User: The target is a GAF domain-containing protein from Macrococcus: MPFDYQQHLYELRQSLRVDFAGIAMPSDLAVQDDIRWLHVSGADNERYQRIHLQRGKGIAGSVMKSGRAWLEHHIDAHTFPDDRFNYPIIRSEKLTSFIAVPLWKYNRVAGVLLLGNRENRPLADNIQQLVDLNLAAGFGPFYGEDVFNCGQPG

The starting design is a 92-residue minibinder: GPGGSDAADEAAVEAFKREIRRDKAEILRRMGNLNEQQFWYAVSRIRRRFLRLHLRVRGEIAERLARYYLREMRRLAREFRAALEERERRRQ

Backbone model:
Amino acid sequence: MPFDYQQHLYELRQSLRVDFAGIAMPSDLAVQDDIRWLHVSGADNERYQRIHLQRGKGIAGSVMKSGRAWLEHHIDAHTFPDDRFNYPIIRSEKLTSFIAVPLWKYNRVAGVLLLGNRENRPLADNIQQLVDLNLAAGFGPFYGEDVFNCGQPG
Amino acid sequence: GPGGSDAADEAAVEAFKREIRRDKAEILRRMGNLNEQQFWYAVSRIRRRFLRLHLRVRGEIAERLARYYLREMRRLAREFRAALEERERRRQ
Repeated sequence: MPFDYQQHLYELRQSLRVDFAGIAMPSDLAVQDDIRWLHVSGADNERYQRIHLQRGKGIAGSVMKSGRAWLEHHIDAHTFPDDRFNYPIIRSEKLTSFIAVPLWKYNRVAGVLLLGNRENRPLADNIQQLVDLNLAAGFGPFYGEDVFNCGQPG
Repeated sequence: GPGGSDAADEAAVEAFKREIRRDKAEILRRMGNLNEQQFWYAVSRIRRRFLRLHLRVRGEIAERLARYYLREMRRLAREFRAALEERERRRQ
């Protein structure tokens, strides 16, 4: 029985009071490349379907490579110079704030969860904590960080 | 101010801890027969009750509750994943 990504992304949007929720995954997990937004809730259009990222590029590629959450309470030119990162999901969904977190399988980042707001609606001050609490038991086929980060290579 | 902790909040947290222990025991007992979707639905009720309580309690009580919940649910998820892998291995 497959995991119902749509239902659970919708529930996350309601619980965290965000306008957009999406999961990006690589088609080739070994090199974490060809990263696409496979499941979304709250999208304004279908442009997310055309986004293809390489490891280290964009929000999802950066989180995939680093294994670290990325939180921006307010996106502006000082925080997000365009020539530094390719941000197609921010542009297509018109996000003004976001948090992106890694989704783990074993000791590898296997996906990225992005949550974001539009029109300068703020994320909660403790949004990182709220995301951690919402994902405490995992998210479908993805596990909590603790089970599999203890083996990360030094 | 003096943090005479809200006795009602402490009682609610202790009641929640008893509930989560019971619910975890039930999930653990059935764990050999749950698939991922069933496991996620089983824990989602616990998550909703936690989130509602966490919105009501404040300060140090809220922080302790959050740490407790996070630890317990991560442990449960690890046990489920181990049980799932063991069940699949035995089918080989």

Where do they meet?

Model: Binder helices 2 and 3 lie against the target's N-terminal region, including F3, Q7, H8 and E11, and a helix and loop running from about L133 to V147. All structures and effects here are predictions, with no binding measurements behind them.

User: What does the binder swap R47Y do?

Model: The modelled interaction gets much weaker. In helix 2, R47 forms a salt bridge with target E11 and packs against N134. Tyrosine has no charge to offer and its rigid ring may fit poorly, but the mutant has no reliable pose to confirm this.

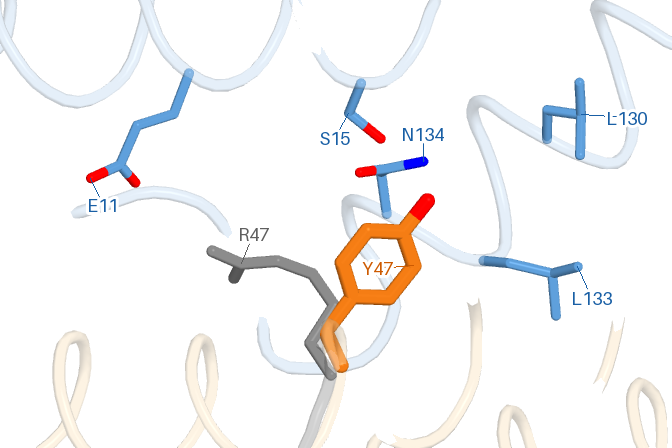
R47Y near target E11 and N134, overlaid on the earlier pose, with the old side chain gray, the new orange and target residues blue. Each close-up shows one of several predicted models, with close polar atoms joined by dashes; the text goes by what most predictions agree on, which may be fewer bonds.

User: And M73W with R81A?

Model: This mutant is also predicted to interact far more weakly, and its placement is uncertain. From helix 3, M73 rests on target A136 and A137, and R81 on Y143. Tryptophan may crowd the alanines, or alanine may fall short of Y143.

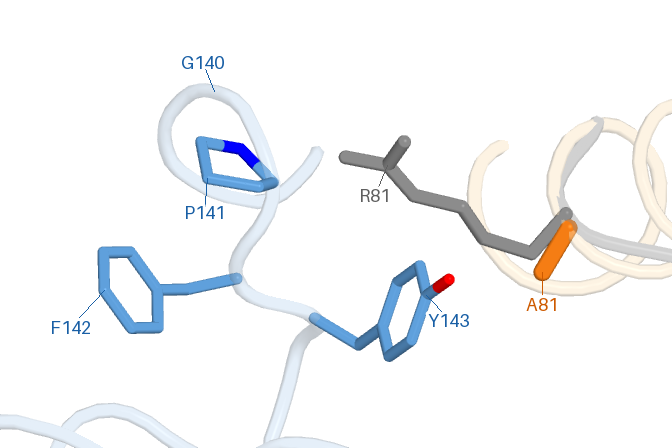
R81A near target P141 and Y143, overlaid on the earlier pose.

User: How about R47L with M73F?

Model: Again the modelled interaction weakens sharply, leaving no dependable pose. Leucine cannot pair with target E11, and phenylalanine puts a stiff ring where flexible methionine meets target A136 and A137. Either could be responsible.

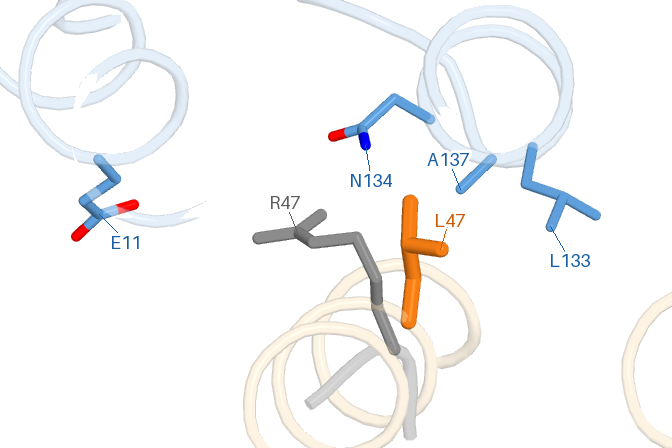
R47L near target E11 and N134.

User: What happens with V43Y and A77M?

Model: The computed interaction becomes much weaker, with no clear docking arrangement. V43 and A77 touch target A137 from different helices, so enlarging both plausibly overfills a tight space.

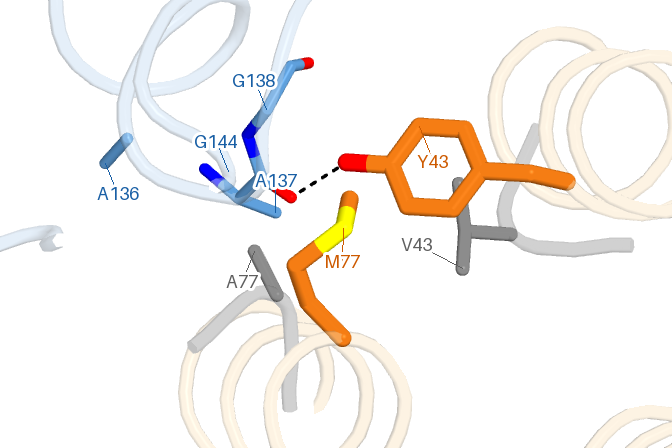
V43Y and A77M around target A136, A137 and G138.

User: What about H54T with E85K?

Model: The modelled interaction gets weaker. H54 in helix 2 only grazes target Q129 and L133, as E85 in helix 3 does Y106. Neither replacement keeps a steady contact, and binder Y69 loses its packing on target L133, which may contribute. The starting sequence remains the working design.

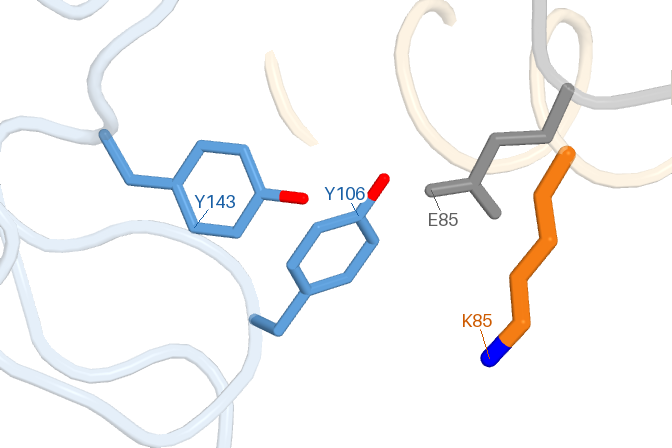
E85K near target Y106 and Y143.

User: And E36M?

Model: It strengthens the modelled interaction. The glutamate in helix 2 hardly reaches target G140 and P141, whereas methionine packs against both. A flexible, nonpolar side chain probably suits this uncharged loop better. E36M enters the working design.

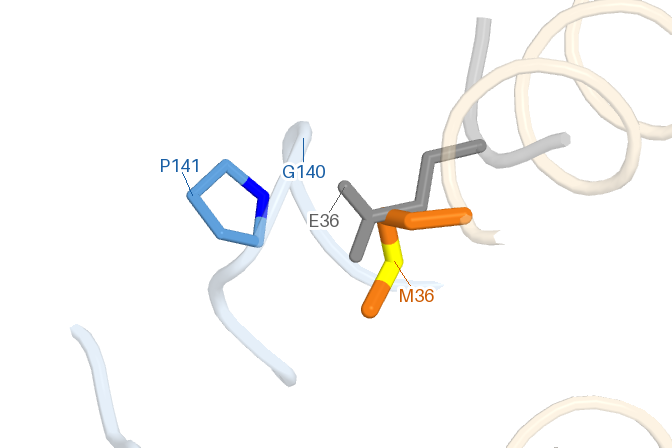
E36M beside target G140 and P141.

User: What comes of Q37N with A77G?

Model: The predicted interaction gets stronger, and both swaps are kept. Q37 leans on target M1, while the shorter N37 hydrogen-bonds to the backbone of target P2 and D4 and packs on F3. G77 only brushes target A137, which binder F39 now contacts. Binder M36 gains target F3, though A66 loses L133 and Y69 loses A136. The new hydrogen bonds may help, but neither swap is tested alone.

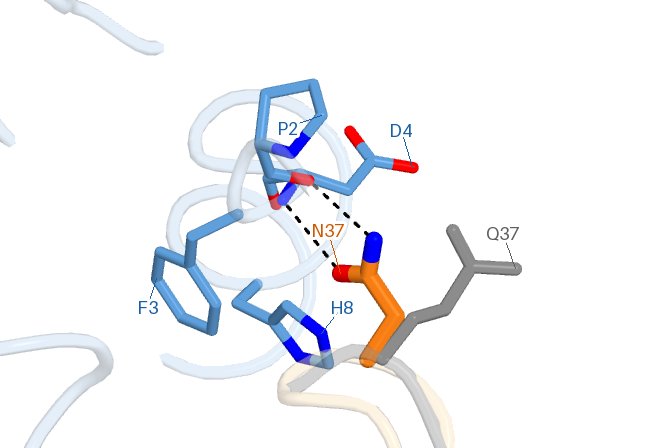
Q37N near target P2, F3 and D4, with the old binder overlaid on the new pose.

User: How do N35Y and Y41F fare?

Model: Together they weaken the modelled interaction. N35, in a binder loop, contacts target M1, and Y41 in helix 2 lies against Q7 and H8. Neither new ring holds a steady contact. Binder N37 also loses its bond to target D4, and F39 its contact with A137. Y41's hydroxyl may suit its polar neighbours, though N35Y could equally be the cause.

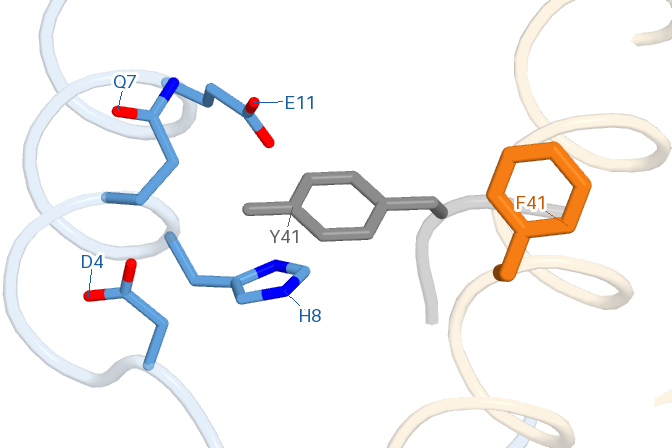
Y41F near target Q7 and H8.

User: And W40I with R74L?

Model: Predicted binding is far weaker, and no trustworthy pose emerges. W40 in helix 2 spans target F3, H8 and A137 through G140, a surface isoleucine probably cannot cover. R74 in helix 3 packs on target A136, with a backbone hydrogen bond to it, and forms a salt bridge with E145 that leucine cannot make.

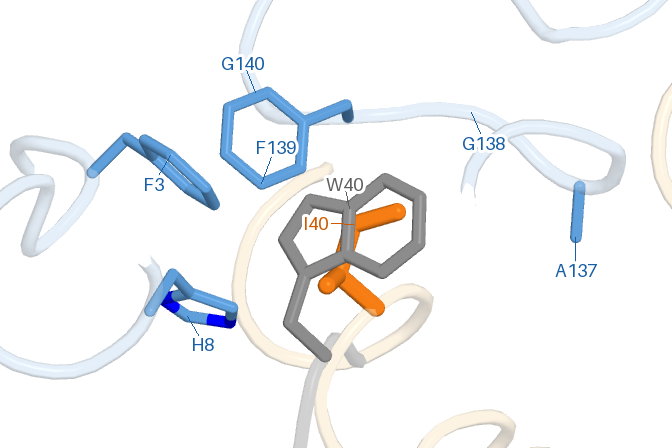
W40I among target F3, H8 and A137 through G140.

User: What about M36L with R81H?

Model: The modelled interaction stays about the same, so neither is kept. Leucine reproduces methionine's packing on target F3, G140 and P141. H81 retains target Y143 and packs on P141, trading arginine's hydrogen bond to the P141 backbone for one to that of G140. Binder R78 loses its salt bridge with target E145.

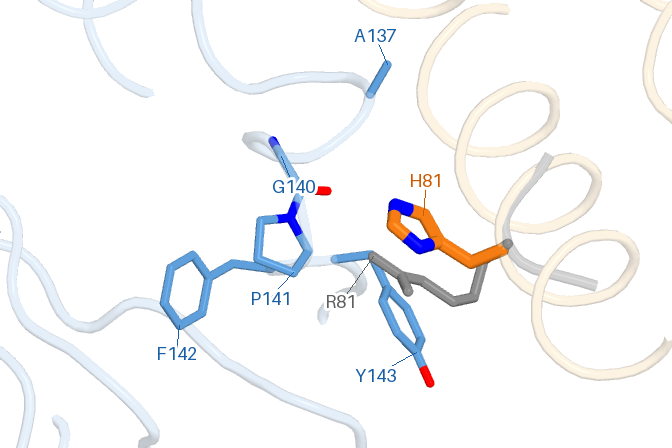
R81H near target G140, P141 and Y143.

User: What do W40Y and R47N do?

Model: With this pair the modelled interaction grows stronger, and both join the working design. Y40 keeps tryptophan's packing except on target H8, and adds a hydrogen bond to the A137 backbone. N47 still packs on target N134 and now hydrogen-bonds to its backbone. It gives up the salt bridge to target E11, but binder R48 takes that over, so position 47 need not be charged.

Binder L51 gains target S15 and A66 regains L133, while L70's packing and R74's backbone bond with A136 disappear. Bonding to the target backbone may explain the gain, but the swaps' shares cannot be separated.

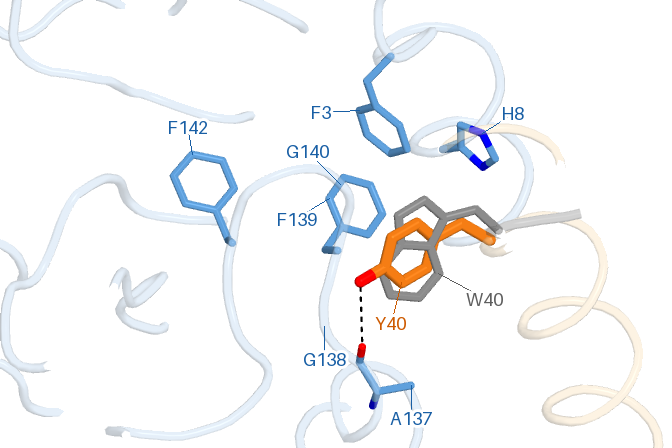
W40Y among target F3, H8 and A137 through G140.

User: And S44A?

Model: It leaves the computed interaction essentially unchanged and is not kept. S44 in helix 2 just brushes target E11 and alanine has no steady contact, so the hydroxyl seems to add little.

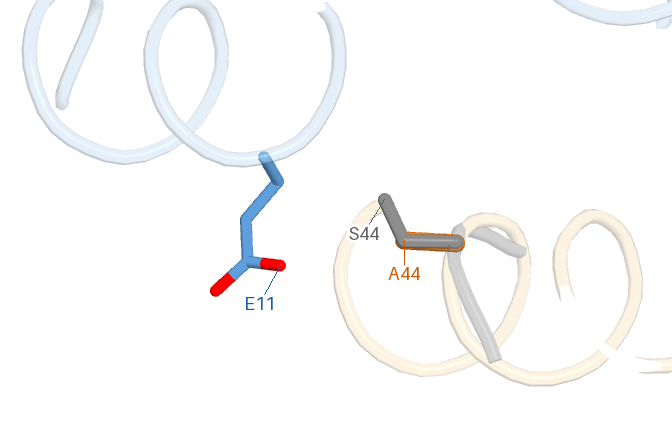
S44A near target E11.

User: How about R49A with L70A?

Model: The modelled interaction gets much weaker, and the pose becomes uncertain. R49 in helix 2 has no lasting target contact, whereas L70 in helix 3 packs on target L133. Losing that nonpolar packing is the likelier cause, though R49 could support the binder's fold.

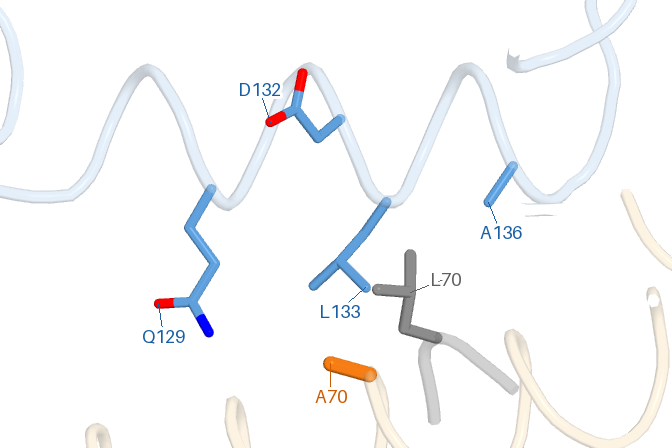
L70A near target L133 and A136.

User: What does N35S do?

Model: The predicted interaction holds roughly level, and the working design keeps N35. That asparagine now scarcely touches target M1, and serine makes no steady contact. Binder R74 loses its salt bridge with target E145, at little apparent cost.

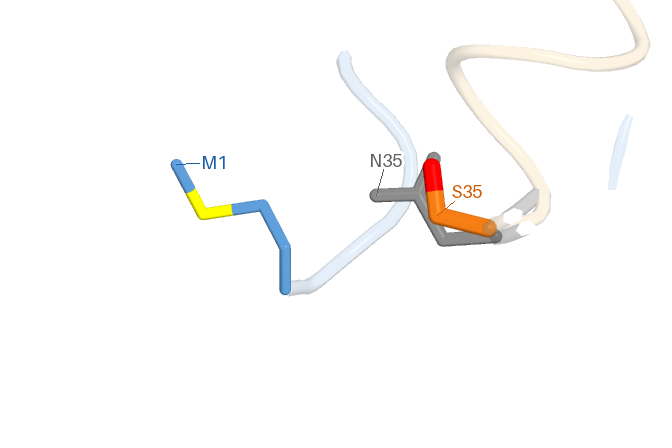
N35S near target M1.

User: And F50L with L70E?

Model: They make the modelled interaction far weaker, with no reliable placement. F50 in helix 2 and L70 both press on target L133. Leucine offers less surface than phenylalanine, and glutamate brings charge to a nonpolar patch near acidic target D132. Both L70 mutants suggest that this packing matters, though each carries another swap.

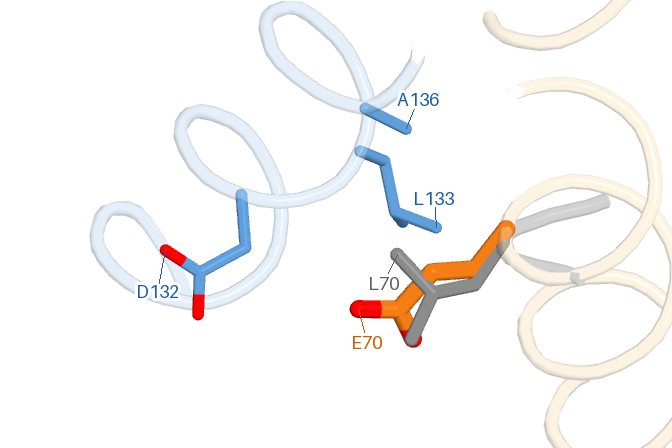
L70E near target D132, L133 and A136, overlaid on the earlier pose.

User: Which design comes out best?

Model: The one carrying E36M, Q37N, W40Y, R47N and A77G, with a confident pose and a much stronger modelled interaction than the start: GPGGSDAADEAAVEAFKREIRRDKAEILRRMGNLNMNQFYYAVSRINRRFLRLHLRVRGEIAERLARYYLREMRRLGREFRAALEERERRRQ

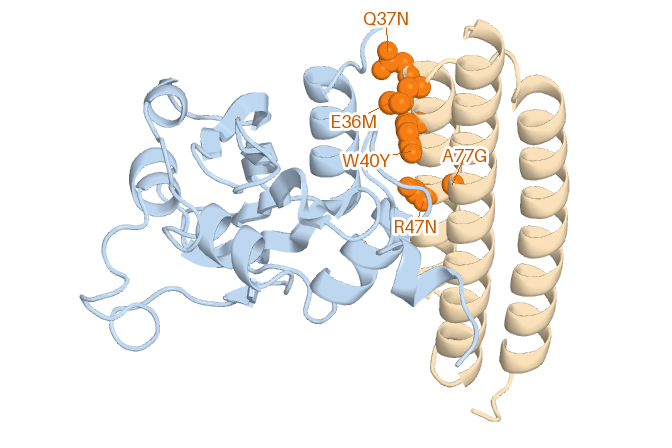
The final complex, with the target pale blue, the binder pale orange and changed side chains as orange spheres.

User: What does this target want from a binder?

Model: The predictions favor methionine or leucine at binder position 36 against target G140 and P141, and an aromatic residue at 40 across F3 and A137 through G140. They favor side chains that hydrogen-bond to the target backbone, as N37, Y40 and N47 do. Target L133 suits nonpolar cover from binder F50, A66, Y69 and L70. Binder Y41 lies against target Q7 and H8, and arginines pair with target E11 and E145, although individual salt bridges appear dispensable.

They disfavor tyrosine at binder position 47. With less certainty, since the evidence comes from paired swaps, they also disfavor leucine at 47, added bulk at 43, 73 and 77 around target A137, isoleucine at 40, and a small or charged residue at 70.